Engineer: Which surface does the binder cover? The target is a 4Fe-4S ferredoxin-type domain-containing protein from Syntrophobacteraceae, and the design is an 82-residue minibinder.

Target: MGATMEHTSTEIPLLRGDAGFAQEVTEGPGGDTLPLCYQCGTCTGCCPVGAVDDAFSPALIIQWIRLGLRERVLGSPKIWLCLQCHRCSFSCPQGVRFADINGTLRHMAVREGFVDAATAEKLAAVEKDLAALRCAVLERAMGKDPNTTPSTDELVREALRDLHG

Starting binder: QLRLRRNEELVASYRREYEQAPPEMRKFYRLLIRAYEAALQGTGDWEVEPDPDPNADPDNYYYDPNYPDGRPRPVVIRPRPQ

The two are predicted to dock like this:
Amino acid sequence: MGATMEHTSTEIPLLRGDAGFAQEVTEGPGGDTLPLCYQCGTCTGCCPVGAVDDAFSPALIIQWIRLGLRERVLGSPKIWLCLQCHRCSFSCPQGVRFADINGTLRHMAVREGFVDAATAEKLAAVEKDLAALRCAVLERAMGKDPNTTPSTDELVREALRDLHG
Amino acid sequence: QLRLRRNEELVASYRREYEQAPPEMRKFYRLLIRAYEAALQGTGDWEVEPDPDPNADPDNYYYDPNYPDGRPRPVVIRPRPQ
């Protein structure tokens, strides 16, 4: 009567570690700082993306790189969420330059076919549009009486109307 | 041969870092050391898979938020078969 979907395994998929992956990342800009990481989590704690996405963690990405998990890292959309703000780099007590390393990861993801070049160009255009919106929203908020400042939604709507004309 | 020598250098480096690390950070270095030692025993790679032992070593786990439940899982690291 009640056919139920057979439960599939919830096991962690087999992951392959590749010693060459960490070496390749080390060869990129700032990559020579990768071995200095001791997983203290300071970079994750200060990350603005981490403040709105609990799953985003520079420390975790570094761990995956050092464990050689090439497909896990390069196939992940998470490396495209990084704002490139370098807060992690300035906060790291060991001097690990995660933002530069993340740029290398994006380059490798395109080169190795995890993300095609057209998609990467579209993501860059989206980031530019979001930066323009952010500037417009913040300028409107700064120009208003604190007791009458509209909600974030209203500020966004106002900014979008002006940017689109 | 070149990958083998690089892996030997990495193991030595991670062992030095392990000795210098605060005790609470040593779990991460043990996992790295096991991975690169496994590479030395095989083809220069390793496999990461769930540890079926109910008493799995808690120092051999990692967190992956991309798995369905996001929970840390005990893992074992083995040399990749040839």

Analyst: It covers the target's strand at L15 to G17, a loop around Y38, and a helical stretch from L60 to L67. The binder's first strand pairs with the target strand, while its second helix lies against the loop and helix. All structures and effects here are computed predictions, and real binding may differ.

Engineer: The first mutant has E17Q, L31A and D45E. Binder L31 rests on target L67, while E17 grazes target P35 and D45 grazes target G17 to A19. Keep, cut, or indifferent?

Analyst: Indifferent; predicted binding is flat, so the starting design remains the baseline. A31 scarcely reaches target L67, E45 meets target D18, and Q17 only brushes target P35 and L36. A small loss and gain may cancel.

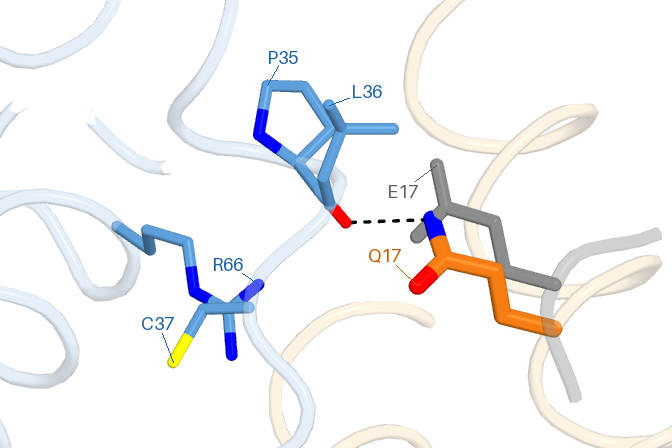
E17Q, with the old side chain gray, the new one orange, and target P35, L36, C37 and R66 blue. Each close-up shows one of several predicted models, with close polar atoms joined by dashes; a bond that most other predictions lack is treated as absent in the text.

Engineer: Binder P65, in a loop, sits against target W64. What verdict would you give P65L?

Analyst: Neutral in the prediction, and the baseline stays. Leucine also meets W64, suggesting either nonpolar side chain serves, though binder Y14 loses contact with target R66.

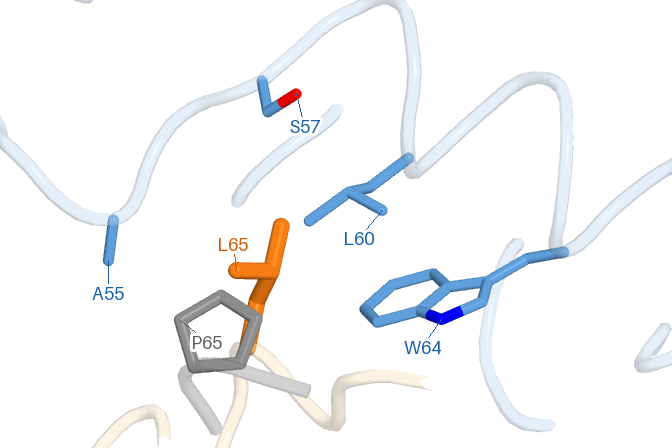
P65L with target A55, S57, L60 and W64.

Engineer: Take E8R, E17Q and P50I. In the binder's first helix, E8 has no stable contact and E17 grazes target P35; P50, on the first strand, touches target I12. Is affinity likely to rise or fall?

Analyst: Likely to rise, and this becomes the baseline. I50 lies against target L15 and W64, Q17 meets target L36, and binder D45 gains a salt bridge to target R16. R8 makes no lasting contact. Isoleucine plausibly suits both the strand and that hydrophobic patch, but the replacements' effects can't be separated.

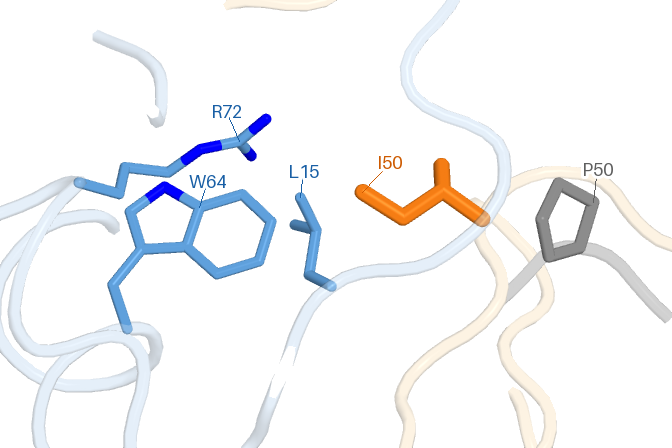
P50I with target L15, W64 and R72, the old binder overlaid on the new pose.

Engineer: Binder loop residue Y67 has no regular partner in this baseline. How would you describe the impact of Y67W?

Analyst: Positive, the prediction says, so it carries forward. W67 reaches target L15, and binder Y62 gains contact with L15 and a hydrogen bond to target W64. The larger ring may cover hydrophobic surface that tyrosine misses.

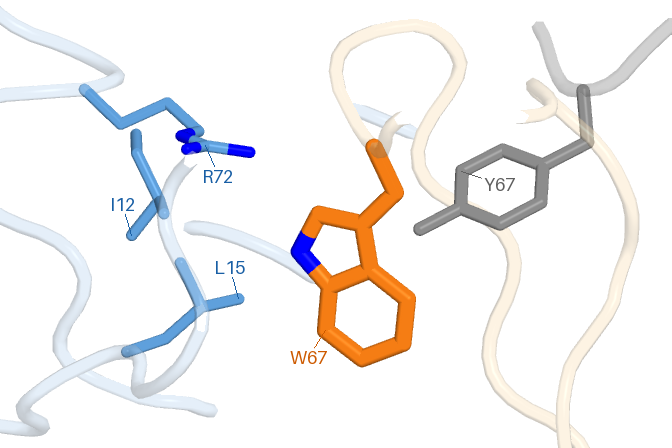
Y67W with target I12, L15 and R72, the old binder overlaid on the new pose.

Engineer: Binder R6 touches target Q23 and forms a salt bridge with E27, while binder Y14 rests on target P35 and R66. What do R6E and Y14V together do?

Analyst: They greatly weaken predicted binding and are dropped. No reliable pose emerges. Glutamate could repel target E27, and valine lacks tyrosine's reach; either might be responsible.

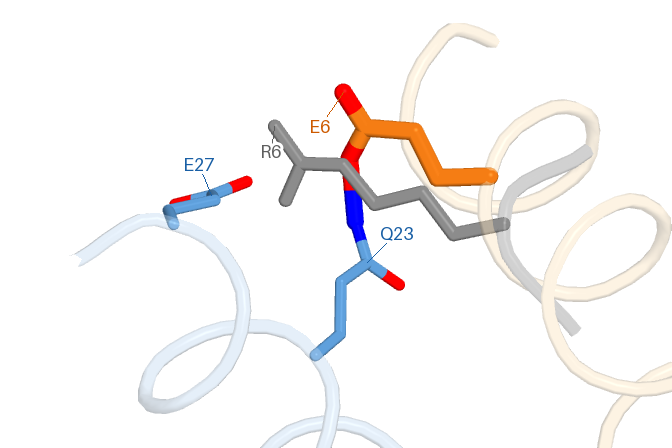
R6E with target Q23 and E27.

Engineer: R6V and Y14S change the same positions, joined by M25L in the second helix, where methionine touches target Y38 and C40. Is binding impaired?

Analyst: Yes, it's predicted to be severely impaired, so the baseline stands. The binder can't be placed with confidence. Losing the arginine's charge and the tyrosine's ring is a plausible cause shared with the previous mutant, leaving M25L's own effect unknown.

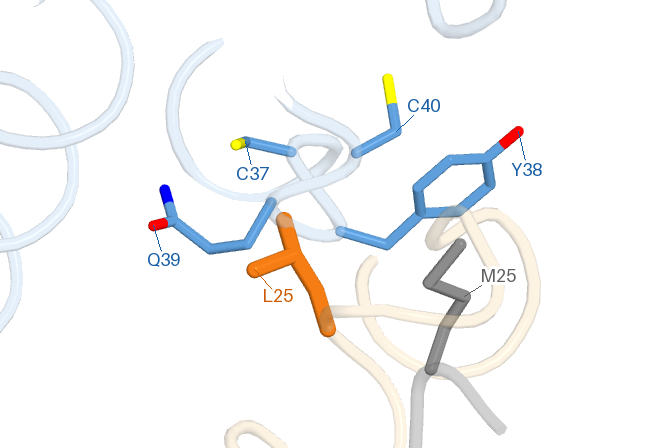
M25L with target C37, Y38, Q39 and C40, the mutant overlaid on the earlier pose.

Engineer: Now R6N, Q17G and Y62V. Binder R6 pairs with target E27, and Q17 touches target L36. Y62, on the second strand, contacts target L15, W64, L67 and L69, hydrogen bonding to W64. What's your call?

Analyst: Cut; modelled binding worsens. The pose moves, N6 keeps target Q23 without the salt bridge, G17 loses its hold, and V62 touches target Q63 and L67. Shortening all three side chains probably gives up too much packing and polar contact.

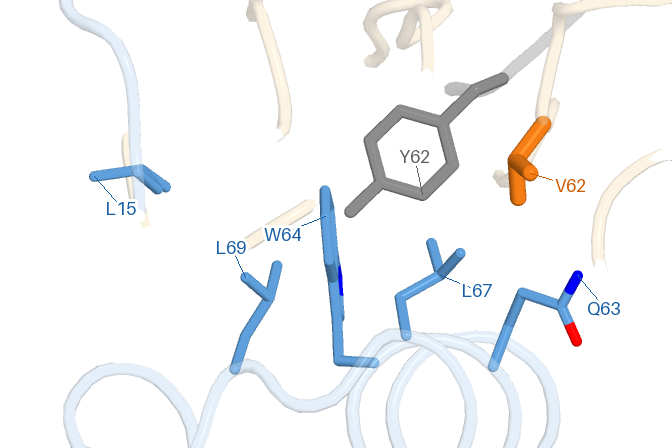
Y62V with target L15, Q63, W64, L67 and L69.

Engineer: Binder Y63, on the second strand, just brushes target L60. What's the verdict on Y63F?

Analyst: Neutral; expected binding is level, and the baseline keeps tyrosine. Phenylalanine brushes L60 just as lightly, so the hydroxyl appears to contribute little.

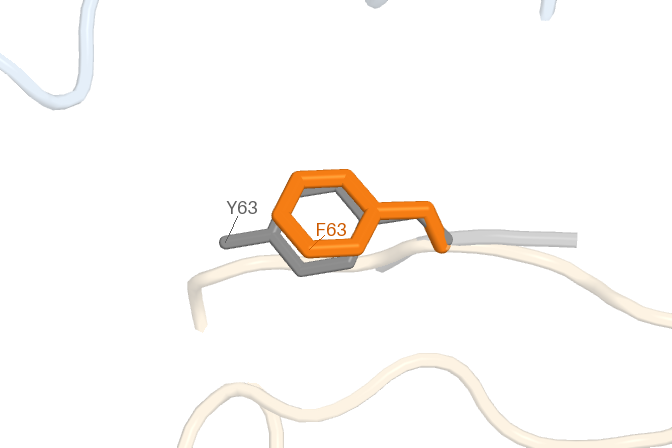
Y63F, with no target residue near enough to draw.

Engineer: Binder W46, on the first strand, pairs backbones with target G17, lies against G17, A19 and L67, and hydrogen bonds to L67's backbone. Is W46V likely to gain or lose affinity?

Analyst: Likely to gain, making it the baseline. V46 keeps only the G17 pairing and contact. The pose adjusts, bringing binder L10 onto target A19 and Q17 onto target P35, and restoring binder D45's salt bridge, though binder Y62 loses its hydrogen bond. Valine favors strands and may preserve the pairing while letting the binder settle differently.

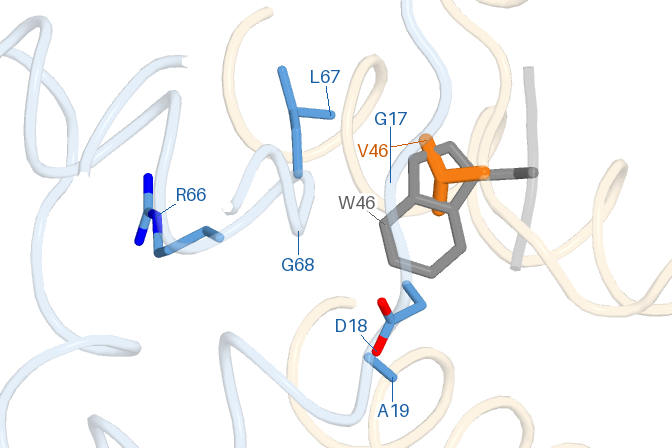
W46V with target G17, D18, A19, R66, L67 and G68.

Engineer: Binder N60 sits in a loop without persistent target contact. What impact does N60D have?

Analyst: Most likely positive for binding, and it joins the baseline. D60 has no stable contact either. The binder shifts: its L10 gains target Q23, its Q20 gains target P35, and its Y14 trades target P35 and R66 for A19. The contacts don't explain why this replacement helps.

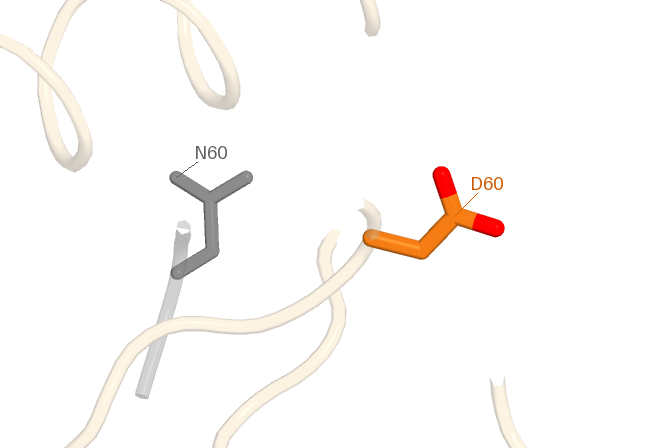
N60D, the old binder overlaid on the new pose, with no target residue near enough to draw.

Engineer: What do V46D, V48G and E49D do to binding? Binder V46 and V48 pair backbones with target G17 and L15, respectively. V48 also contacts target L67 and L69, and E49 touches target L14.

Analyst: They weaken it sharply in the prediction, and none is kept. There's no dependable pose. Trading two valines for aspartate and flexible glycine probably destabilizes the pairing strand and removes hydrophobic contact.

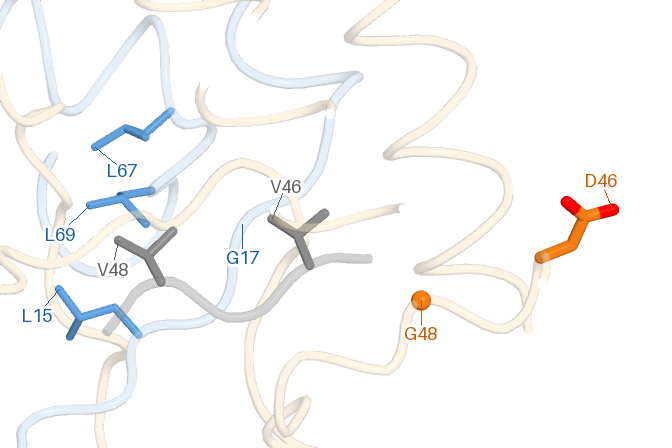
V46D and V48G with target L15, G17, L67 and L69, the mutant overlaid on the earlier pose.

Engineer: Binder Q17 and Q20 both rest on target P35, and W67 now rests on target L60. Do Q17W, Q20F and W67D impair binding?

Analyst: Yes, a large loss is predicted, so the baseline holds. No trustworthy arrangement appears. Two bulky rings may crowd the area around P35, and aspartate is a poor partner for leucine, but the cause isn't isolated.

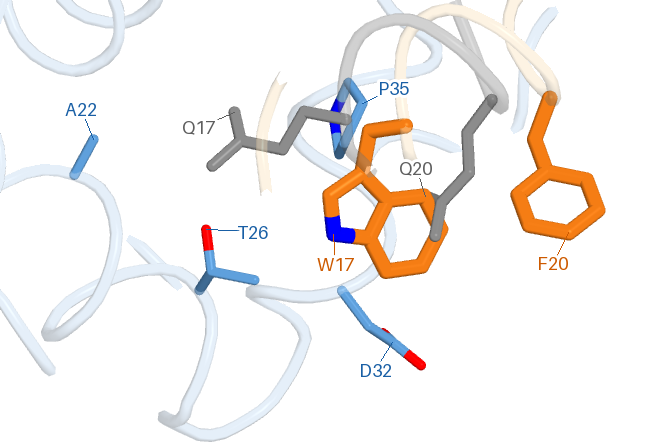
Q17W and Q20F with target A22, T26, D32 and P35, the mutant overlaid on the earlier pose.

Engineer: Binder E47, on the first strand, only skims target L14 and L15. Give me a call on E47V.

Analyst: Cut; computed binding is far worse, with no convincing pose. Such light contacts don't explain that, and valine normally suits strands. The glutamate may matter indirectly, perhaps to the binder's own structure.

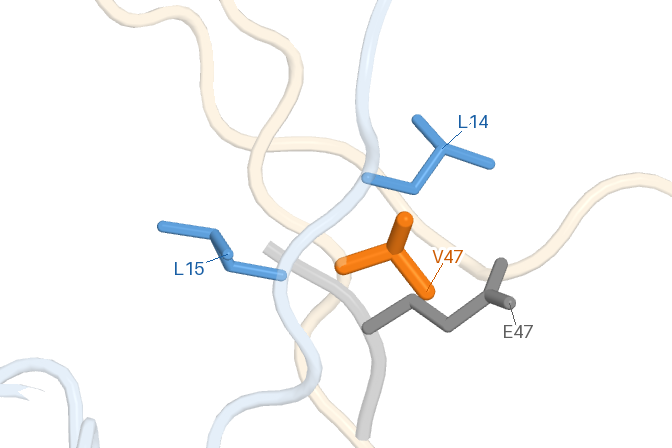
E47V with target L14 and L15.

Engineer: E47R changes that same lightly touching residue, together with F28M. Binder F28, in the second helix, lies against target Q63, R66 and L67. Your verdict?

Analyst: Strongly unfavourable; predicted binding falls, and both are discarded. M28 retains only target R66, R47 meets target L14, and binder Y36 loses a hydrogen bond to target L67's backbone. The missing ring may matter, but so may the missing glutamate, given E47V.

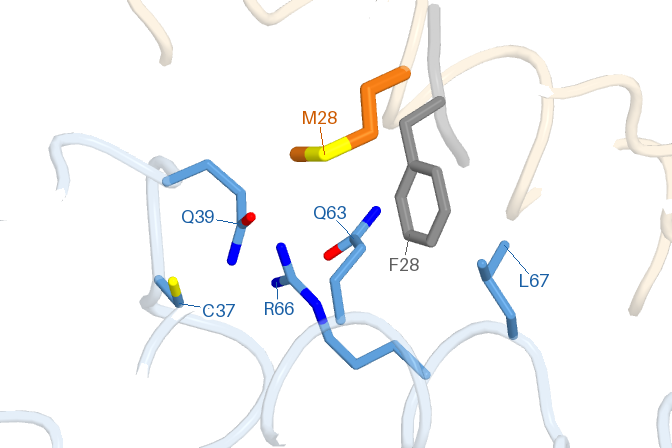
F28M with target C37, Q39, Q63, R66 and L67.

Engineer: Binder V46 still touches target G17 and pairs with its backbone. Would V46S gain or lose affinity?

Analyst: It's expected to lose a great deal, so it isn't adopted. S46 merely skims target G17, D18 and A19, and the backbone hydrogen bond disappears. Binder Y36 also loses target G17 and D18. Serine may be too small and flexible to hold the strand in place.

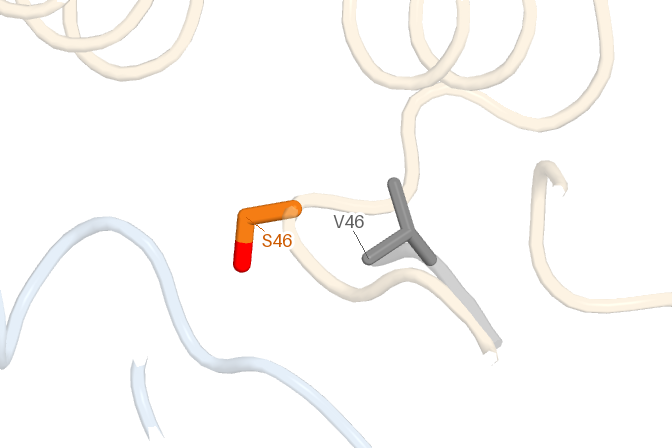
V46S, the old binder overlaid on the new pose, with no target residue near enough to draw.

Engineer: How would you describe N7L with V46H? Binder N7, in the first helix, has no settled contact, and V46 has its pairing with target G17.

Analyst: Positive for predicted binding, and both enter the baseline. L7 lies on target A19 and Q23, and binder R6 regains its salt bridge with target E27. H46 keeps the pairing and adds hydrogen bonds to the backbones of target G17 and L67. Leucine's packing, histidine's polar ring, or both could account for the gain.

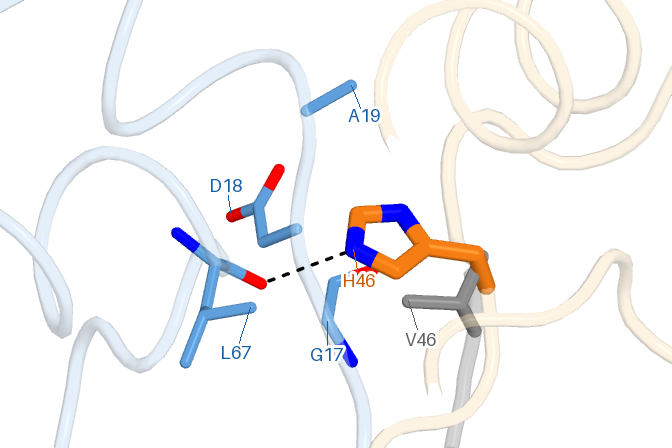
V46H with target G17, D18, A19 and L67.

Engineer: Binder F28 now rests against target Q63 and R66. Is binding impaired by F28I?

Analyst: Yes, heavily, according to the prediction, so phenylalanine stays. I28 contacts target Q39 instead, the pose moves, and binder Q17 loses a hydrogen bond to target Y38. Hydrophobicity alone seems insufficient; a flat ring probably fits along Q63 and R66 better than a branched side chain.

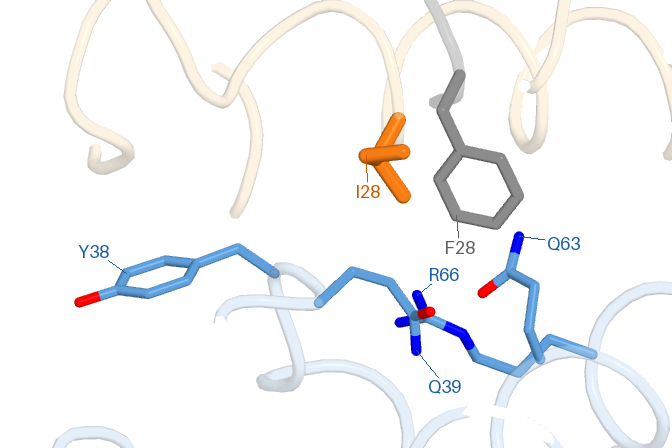
F28I with target Y38, Q39, Q63 and R66.

Engineer: Which design comes out best overall?

Analyst: The one carrying N7L, E8R, E17Q, W46H, P50I, N60D and Y67W. It's predicted to bind far better than the start, with a confidently modelled interface.

Its sequence: QLRLRRLRELVASYRRQYEQAPPEMRKFYRLLIRAYEAALQGTGDHEVEIDPDPNADPDDYYYDPNWPDGRPRPVVIRPRPQ

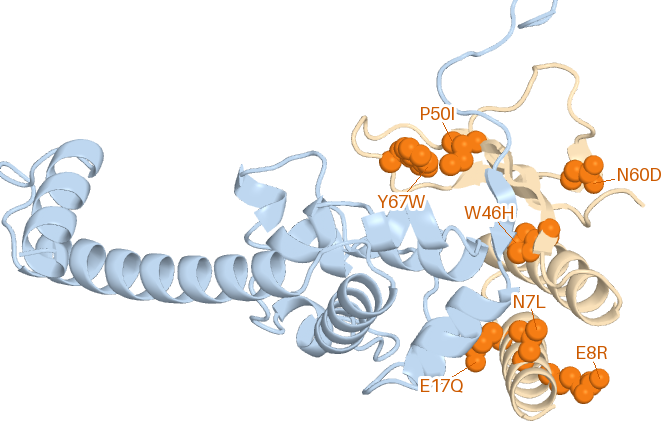
The whole final complex, with the target pale blue, the binder pale orange, and side chains that differ from the start as orange spheres.

Engineer: What does this target want from a binder?

Analyst: The predictions favor a strand that pairs with target G17 and L15 through binder positions 46 and 48. Valine suits 46, as does histidine alongside L7. Hydrophobic V48 and I50 cover target L15, L67 and L69, while acidic D45 meets target R16.

They also favor aromatic F28 against target Q63 and R66, and tryptophan at binder 67, which ends up on target L60. Along the first helix, the preferred design has positive R6 facing target E27, nonpolar L7 on target A19, and Y14 and Q17 around target P35, though that evidence comes from combined replacements. Binder Y29 and Y36 hydrogen bond to the target's backbone, but no mutant tests them.

The predictions argue against serine at 46, isoleucine at 28, and combinations that strip the strand's valines, remove both R6 and Y14, or put bulky rings at 17 and 20 with aspartate at 67. They also favor keeping binder E47 and D60, even though their contacts offer little explanation.